User: The target is the GIY-YIG catalytic domain protein from Neisseria shayeganii.

Target sequence: MAEAANQWCVYLIRCADDTFYCGISNRPALRWAAHCAGQAARYTRSRGVKEMRLLSVGLSRSAAGREEWRIKQLNRQQKQLLWAAVVETDRIWRQEA

Starting minibinder: DPFFDKLAKNPDPEAVARYLMSNEEYRPLGERLLRFFRNFRIDPSKLSEEQRRMLIQIIASNQ

All structures and effects on binding here are computed, not measured.

The first mutant is Q63L, at the binder's last residue, which only grazes target R70. How does it fare?

Reply: It outperforms the starting design in silico and becomes the reference. L63 rests against target R70 and I71, while binder N62 shifts from R70 to target L74. Leucine probably suits this nonpolar patch better than a polar amide.

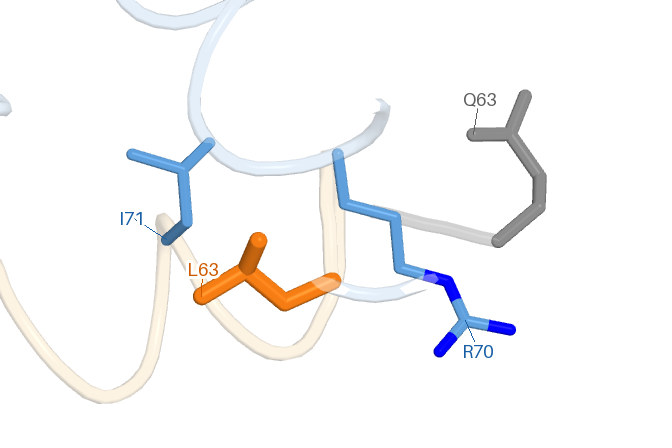
Q63L near target R70 and I71, with the old side chain gray, the new one orange and target residues blue. Throughout, dashed lines are the polar contacts of just the one model drawn; a bond that most other predictions lack is treated as absent in the text.

User: Binder I42 lies in a loop, against target L82, A85 and V86. What about I42N?

Reply: This is expected to be a far weaker binder. No reliable pose emerges, plausibly because asparagine is too polar for those hydrophobic partners.

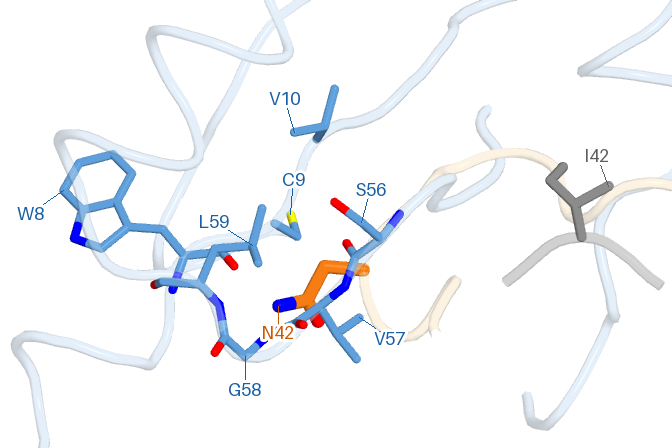
I42N, overlaid on the earlier pose, with target residues including W8, V10, V57 and L59.

User: And I42K/L55V? Binder L55, in helix 4, only brushes target L81 and L82.

Reply: It underperforms badly in silico, again without a dependable pose. A charge in the nonpolar site of I42 is a likely cause, though L55V may contribute.

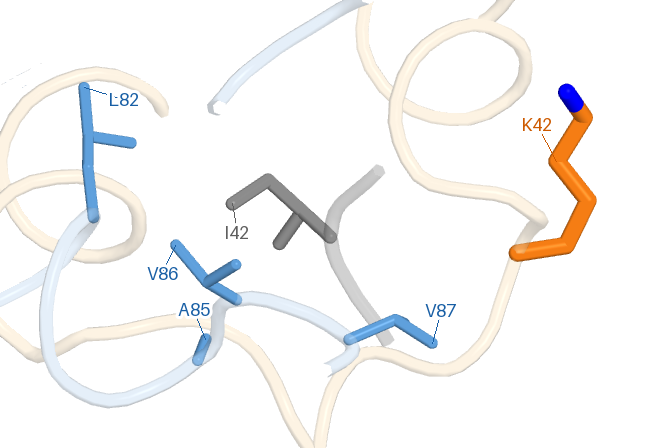
I42K, overlaid on the earlier pose, with target L82, A85, V86 and V87.

User: The binder's loop residue F40 contacts target L55, S56, E67 and I71. What does F40K do?

Reply: The mutant is expected to be a weaker binder. K40 forms a salt bridge with E67 but misses I71, and binder I42 slips off target L82 and V86. The charge pair apparently cannot repay the lost nonpolar packing.

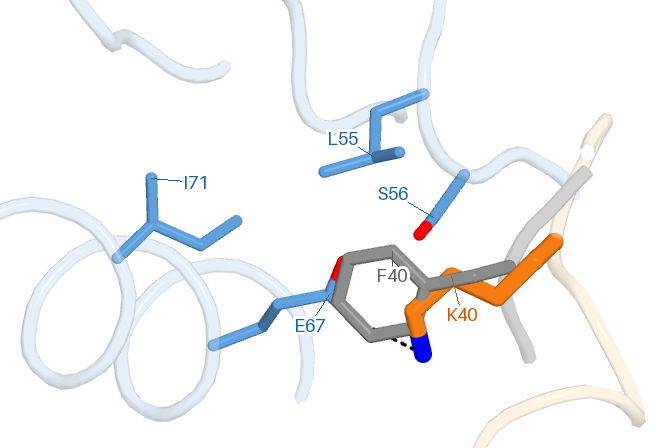
F40K with target L55, S56, E67 and I71.

User: What if that position stays hydrophobic, with F40L?

Reply: In silico it underperforms by a wide margin, and its placement is uncertain. Hydrophobicity alone seems insufficient, so the flat ring may matter.

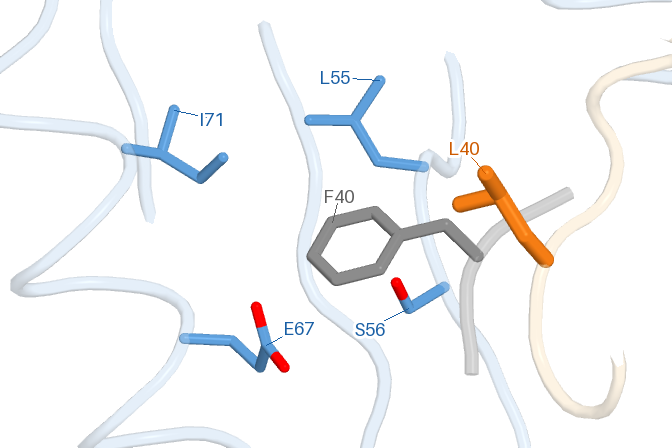
F40L with target L55, S56, E67 and I71.

User: And a larger ring there, F40W?

Reply: A much weaker binder is expected here too. W40 keeps the same four partners, but binder N39 loses target L59, and binder L63 loses target I71. The extra bulk may displace its neighbors, suggesting a site that fits phenylalanine closely.

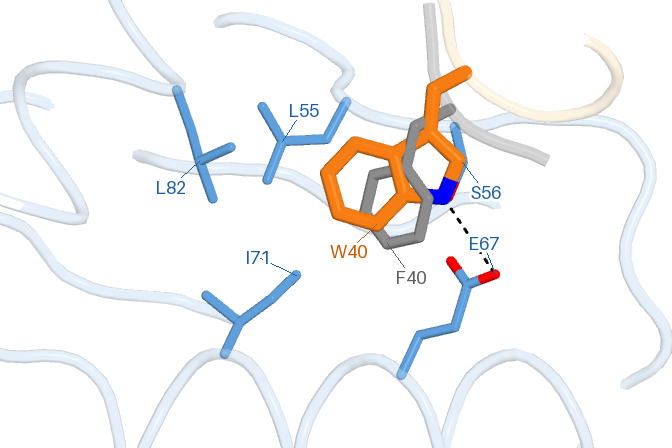
F40W with target L55, S56, E67, I71 and L82.

User: Next is R41Q/L47F, in the same binder loop. R41 makes backbone hydrogen bonds with target L55 and V87, lies along S56 and V57, and hydrogen-bonds to T89. Binder L47 touches target L81 and A85.

Reply: The pair underperforms severely in silico and yields no trustworthy pose. Glutamine may lack arginine's reach, or phenylalanine may crowd the target helix; the two effects cannot be separated.

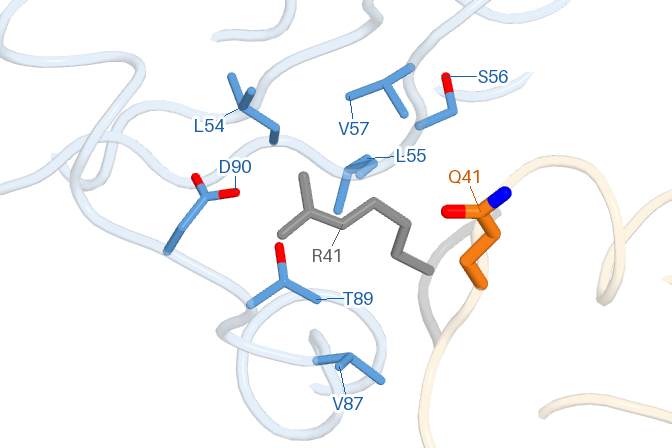
R41Q, overlaid on the earlier pose, with target residues including L55, V57, V87 and T89.

User: Binder I58, in helix 4, meets target L74 and Q78. How does I58L compare?

Reply: It is expected to be a stronger binder and becomes the reference, keeping Q63L. L58 has the same partners, while binder R41 gains target D90 and binder L63 loses target I71. These contacts do not clearly explain the gain, though leucine generally suits a helix better than isoleucine.

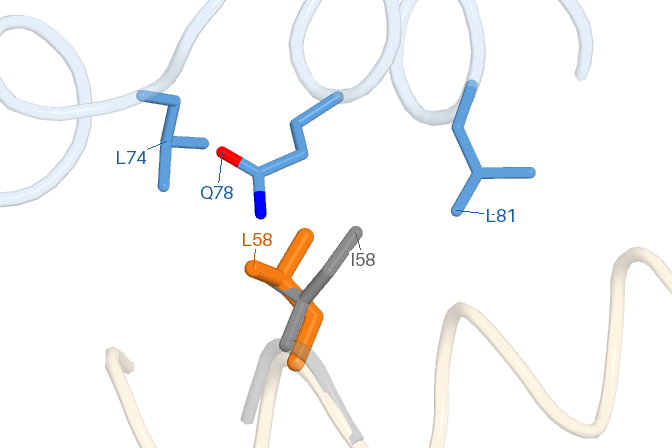
I58L with target L74, Q78 and L81.

User: What about L47K/Q51A? Both binder residues touch target L81, and L47 also reaches A85.

Reply: It performs about the same in silico, so the reference stays. K47 hydrogen-bonds to the backbone of A85, and A51 has no lasting contact. Binder M54 picks up target L81, which may offset the losses.

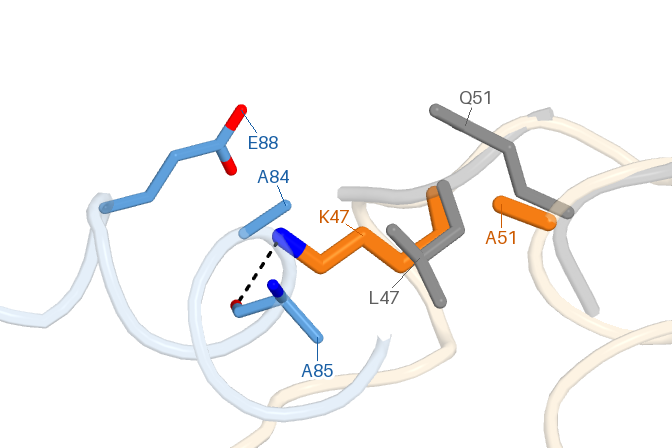
L47K/Q51A, with the old binder overlaid on the new pose, near target A84, A85 and E88.

User: Binder R35, in helix 3, forms a salt bridge with target E67 but sits near the like charge of target R70. What does R35E do?

Reply: Expect a far weaker binder. E35 makes no stable contact with the target. Pairing with E67 probably matters more than relieving repulsion from R70.

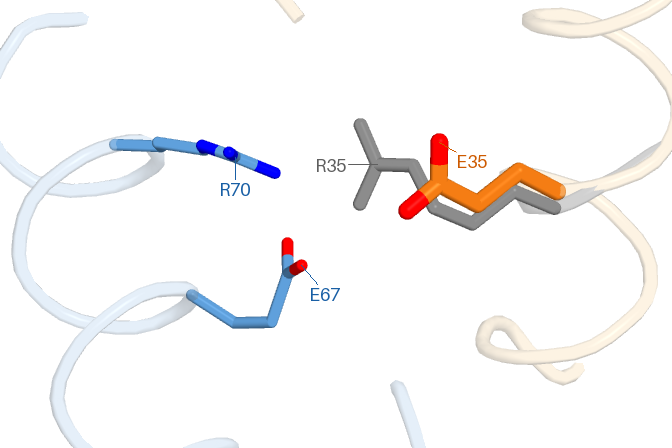
R35E with target E67 and R70.

User: The binder's loop residue D43 makes a backbone hydrogen bond with target A85. And D43E?

Reply: It underperforms the reference in silico. E43 keeps that bond and adds contact with target V87, while binder R41 leaves target D90. The cause is unclear, though the shorter aspartate may support the loop's shape better.

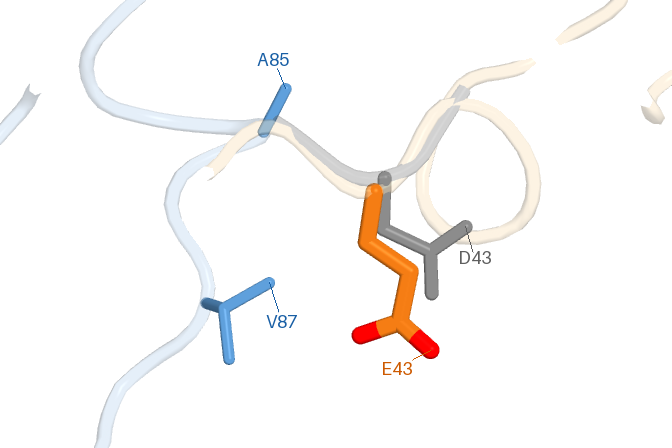
D43E with target A85 and V87.

User: How about E50D, in the binder's helix 4, where E50 has no steady partner on the target?

Reply: Predicted binding is essentially unchanged, and the substitution is not kept. D50 also stays off the target. Binder R41 loses target D90 here too, so that contact seems dispensable.

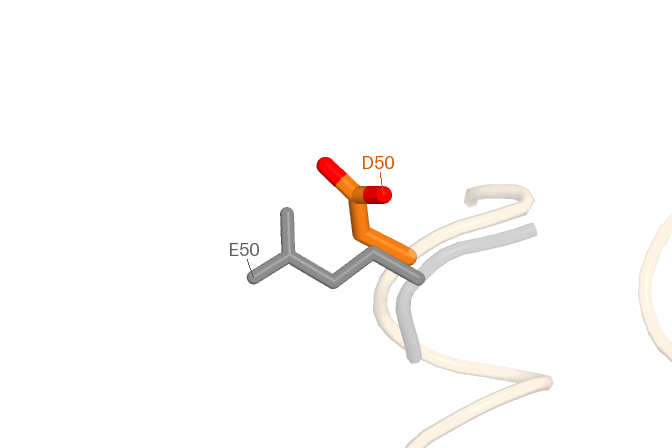
E50D, with no target residue near enough to draw.

User: Next is F36L/I42W. Binder F36, in helix 3, grazes target L82, and binder I42 sits against L82, A85 and V86.

Reply: This mutant underperforms heavily in silico. L36 only skims target S56 and E67, W42 only skims target A85, V86 and V87, and binder F40 loses target E67 and I71. Tryptophan may be too large for its site, but either substitution could be responsible.

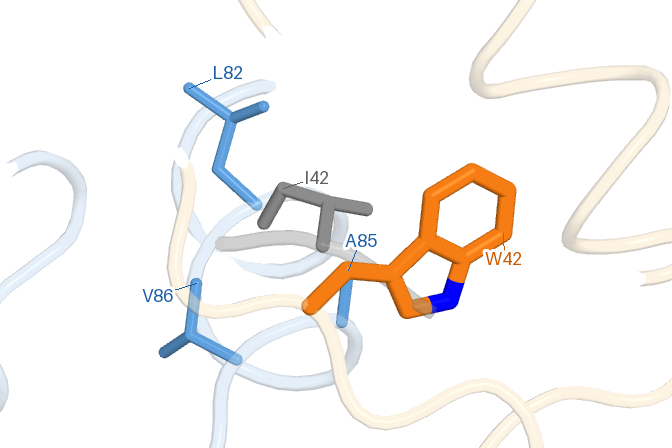
I42W with target L82, A85 and V86.

User: What about P13G/L20A? Both lie in the binder's helix 2, with no persistent target contact.

Reply: It outperforms the reference in silico and replaces it, carrying Q63L and I58L along. Neither new residue engages the target, but binder K46 gains target V86 and binder L58 gains target L82. The effect is presumably indirect, perhaps through helix packing, and neither substitution can be credited alone.

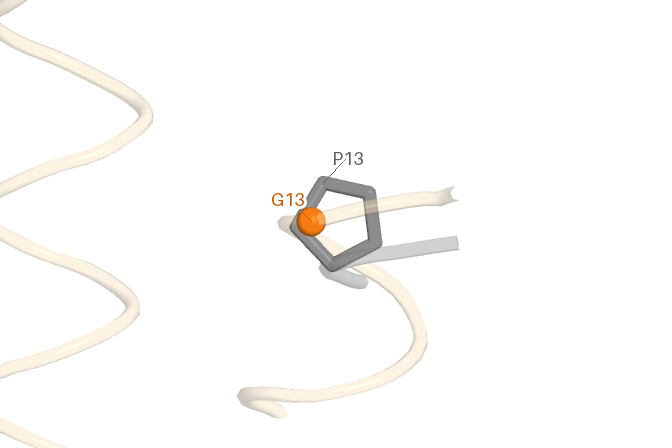
P13G, with no target residue near enough to draw.

User: On this reference, binder F40 contacts target L55, E67 and I71. How does F40L fare now?

Reply: Once more it is expected to be a much weaker binder. L40 makes only glancing contact with target L55, S56 and E67, and binder N39 loses its hydrogen bond to target S56. Leucine seems unable to fill the ring's space.

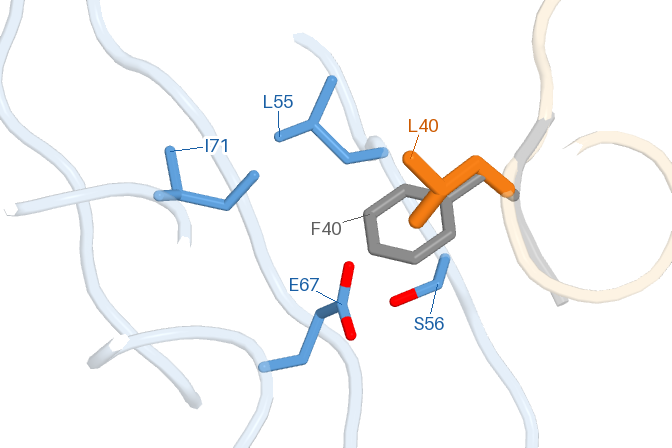
F40L with target L55, S56, E67 and I71.

User: Binder L58 now touches target L74, Q78 and L82. What does L58W do?

Reply: It greatly underperforms in silico. W58 trades Q78 for target I71, while binder L47 loses target L81 and binder N62 loses target L74. The large ring likely pries neighboring contacts apart.

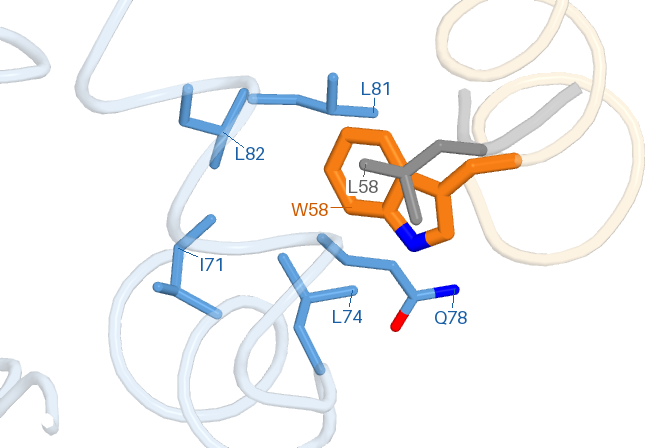
L58W with target I71, L74, Q78, L81 and L82.

User: And F36L alone, with binder F36 now resting on target L82?

Reply: A far weaker binder is expected from this substitution by itself. L36 has no steady target contact, and binder F40 and R41 lose packing against target L55 and V87, respectively. The F36 ring may both cover L82 and brace the loop.

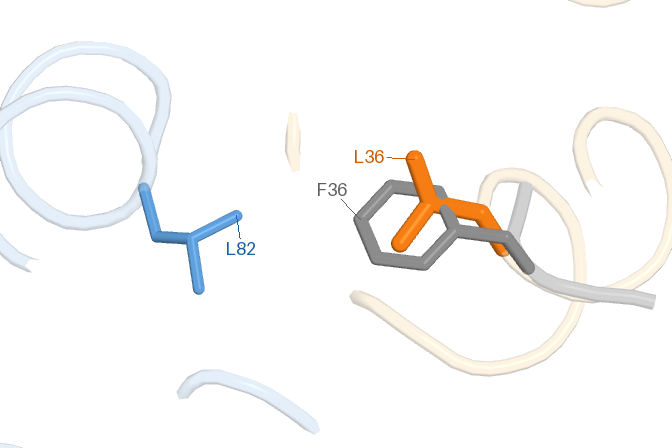
F36L with target L82.

User: What about I42T/D43S? Binder I42 contacts target L82, A85 and V86, and binder D43 bonds to the backbone of A85.

Reply: The pair underperforms in silico. S43 keeps the backbone bond, but T42 retains only A85. A smaller, more polar residue at 42 probably covers the patch poorly, although D43S may share the cost.

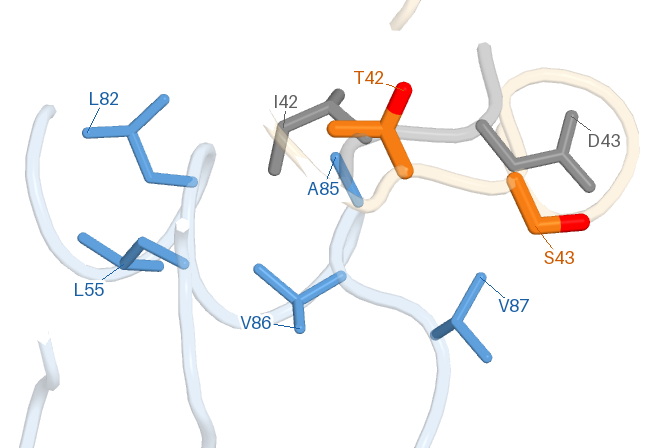
I42T/D43S with target L55, L82, A85, V86 and V87.

User: Which design is best overall?

Reply: The one carrying P13G/L20A/I58L/Q63L, which is expected to be a far stronger binder than the starting design.

Its sequence: DPFFDKLAKNPDGEAVARYAMSNEEYRPLGERLLRFFRNFRIDPSKLSEEQRRMLIQLIASNL

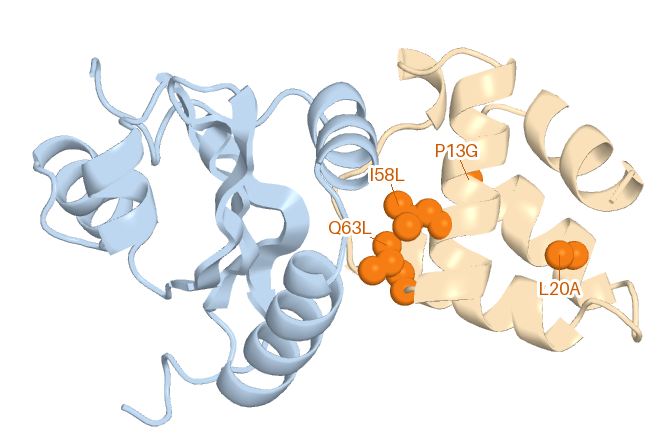
The final complex, with the target pale blue, the binder pale orange and side chains that differ from the start as orange spheres.

User: What does this target want from a binder?

Reply: The predictions favor closely fitted hydrophobic residues on the binder: phenylalanine at 40 against target L55, E67 and I71, phenylalanine at 36 against target L82, and isoleucine at 42 against target L82, A85 and V86. They also favor leucine at binder 58, by target L74, Q78 and L82, and at binder 63, by target R70.

Around this core, the modelled interface uses binder R35 to pair with target E67. Binder R41 and D43 make backbone hydrogen bonds to target L55, V87 and A85, with aspartate preferred over glutamate at 43. Binder positions 47, 50 and 51 appear more tolerant, and changes away from the interface can help.

The predictions argue against a polar residue at binder 42, a negative charge at 35, leucine at 36 or 40, lysine at 40, and tryptophan at 40 or 58.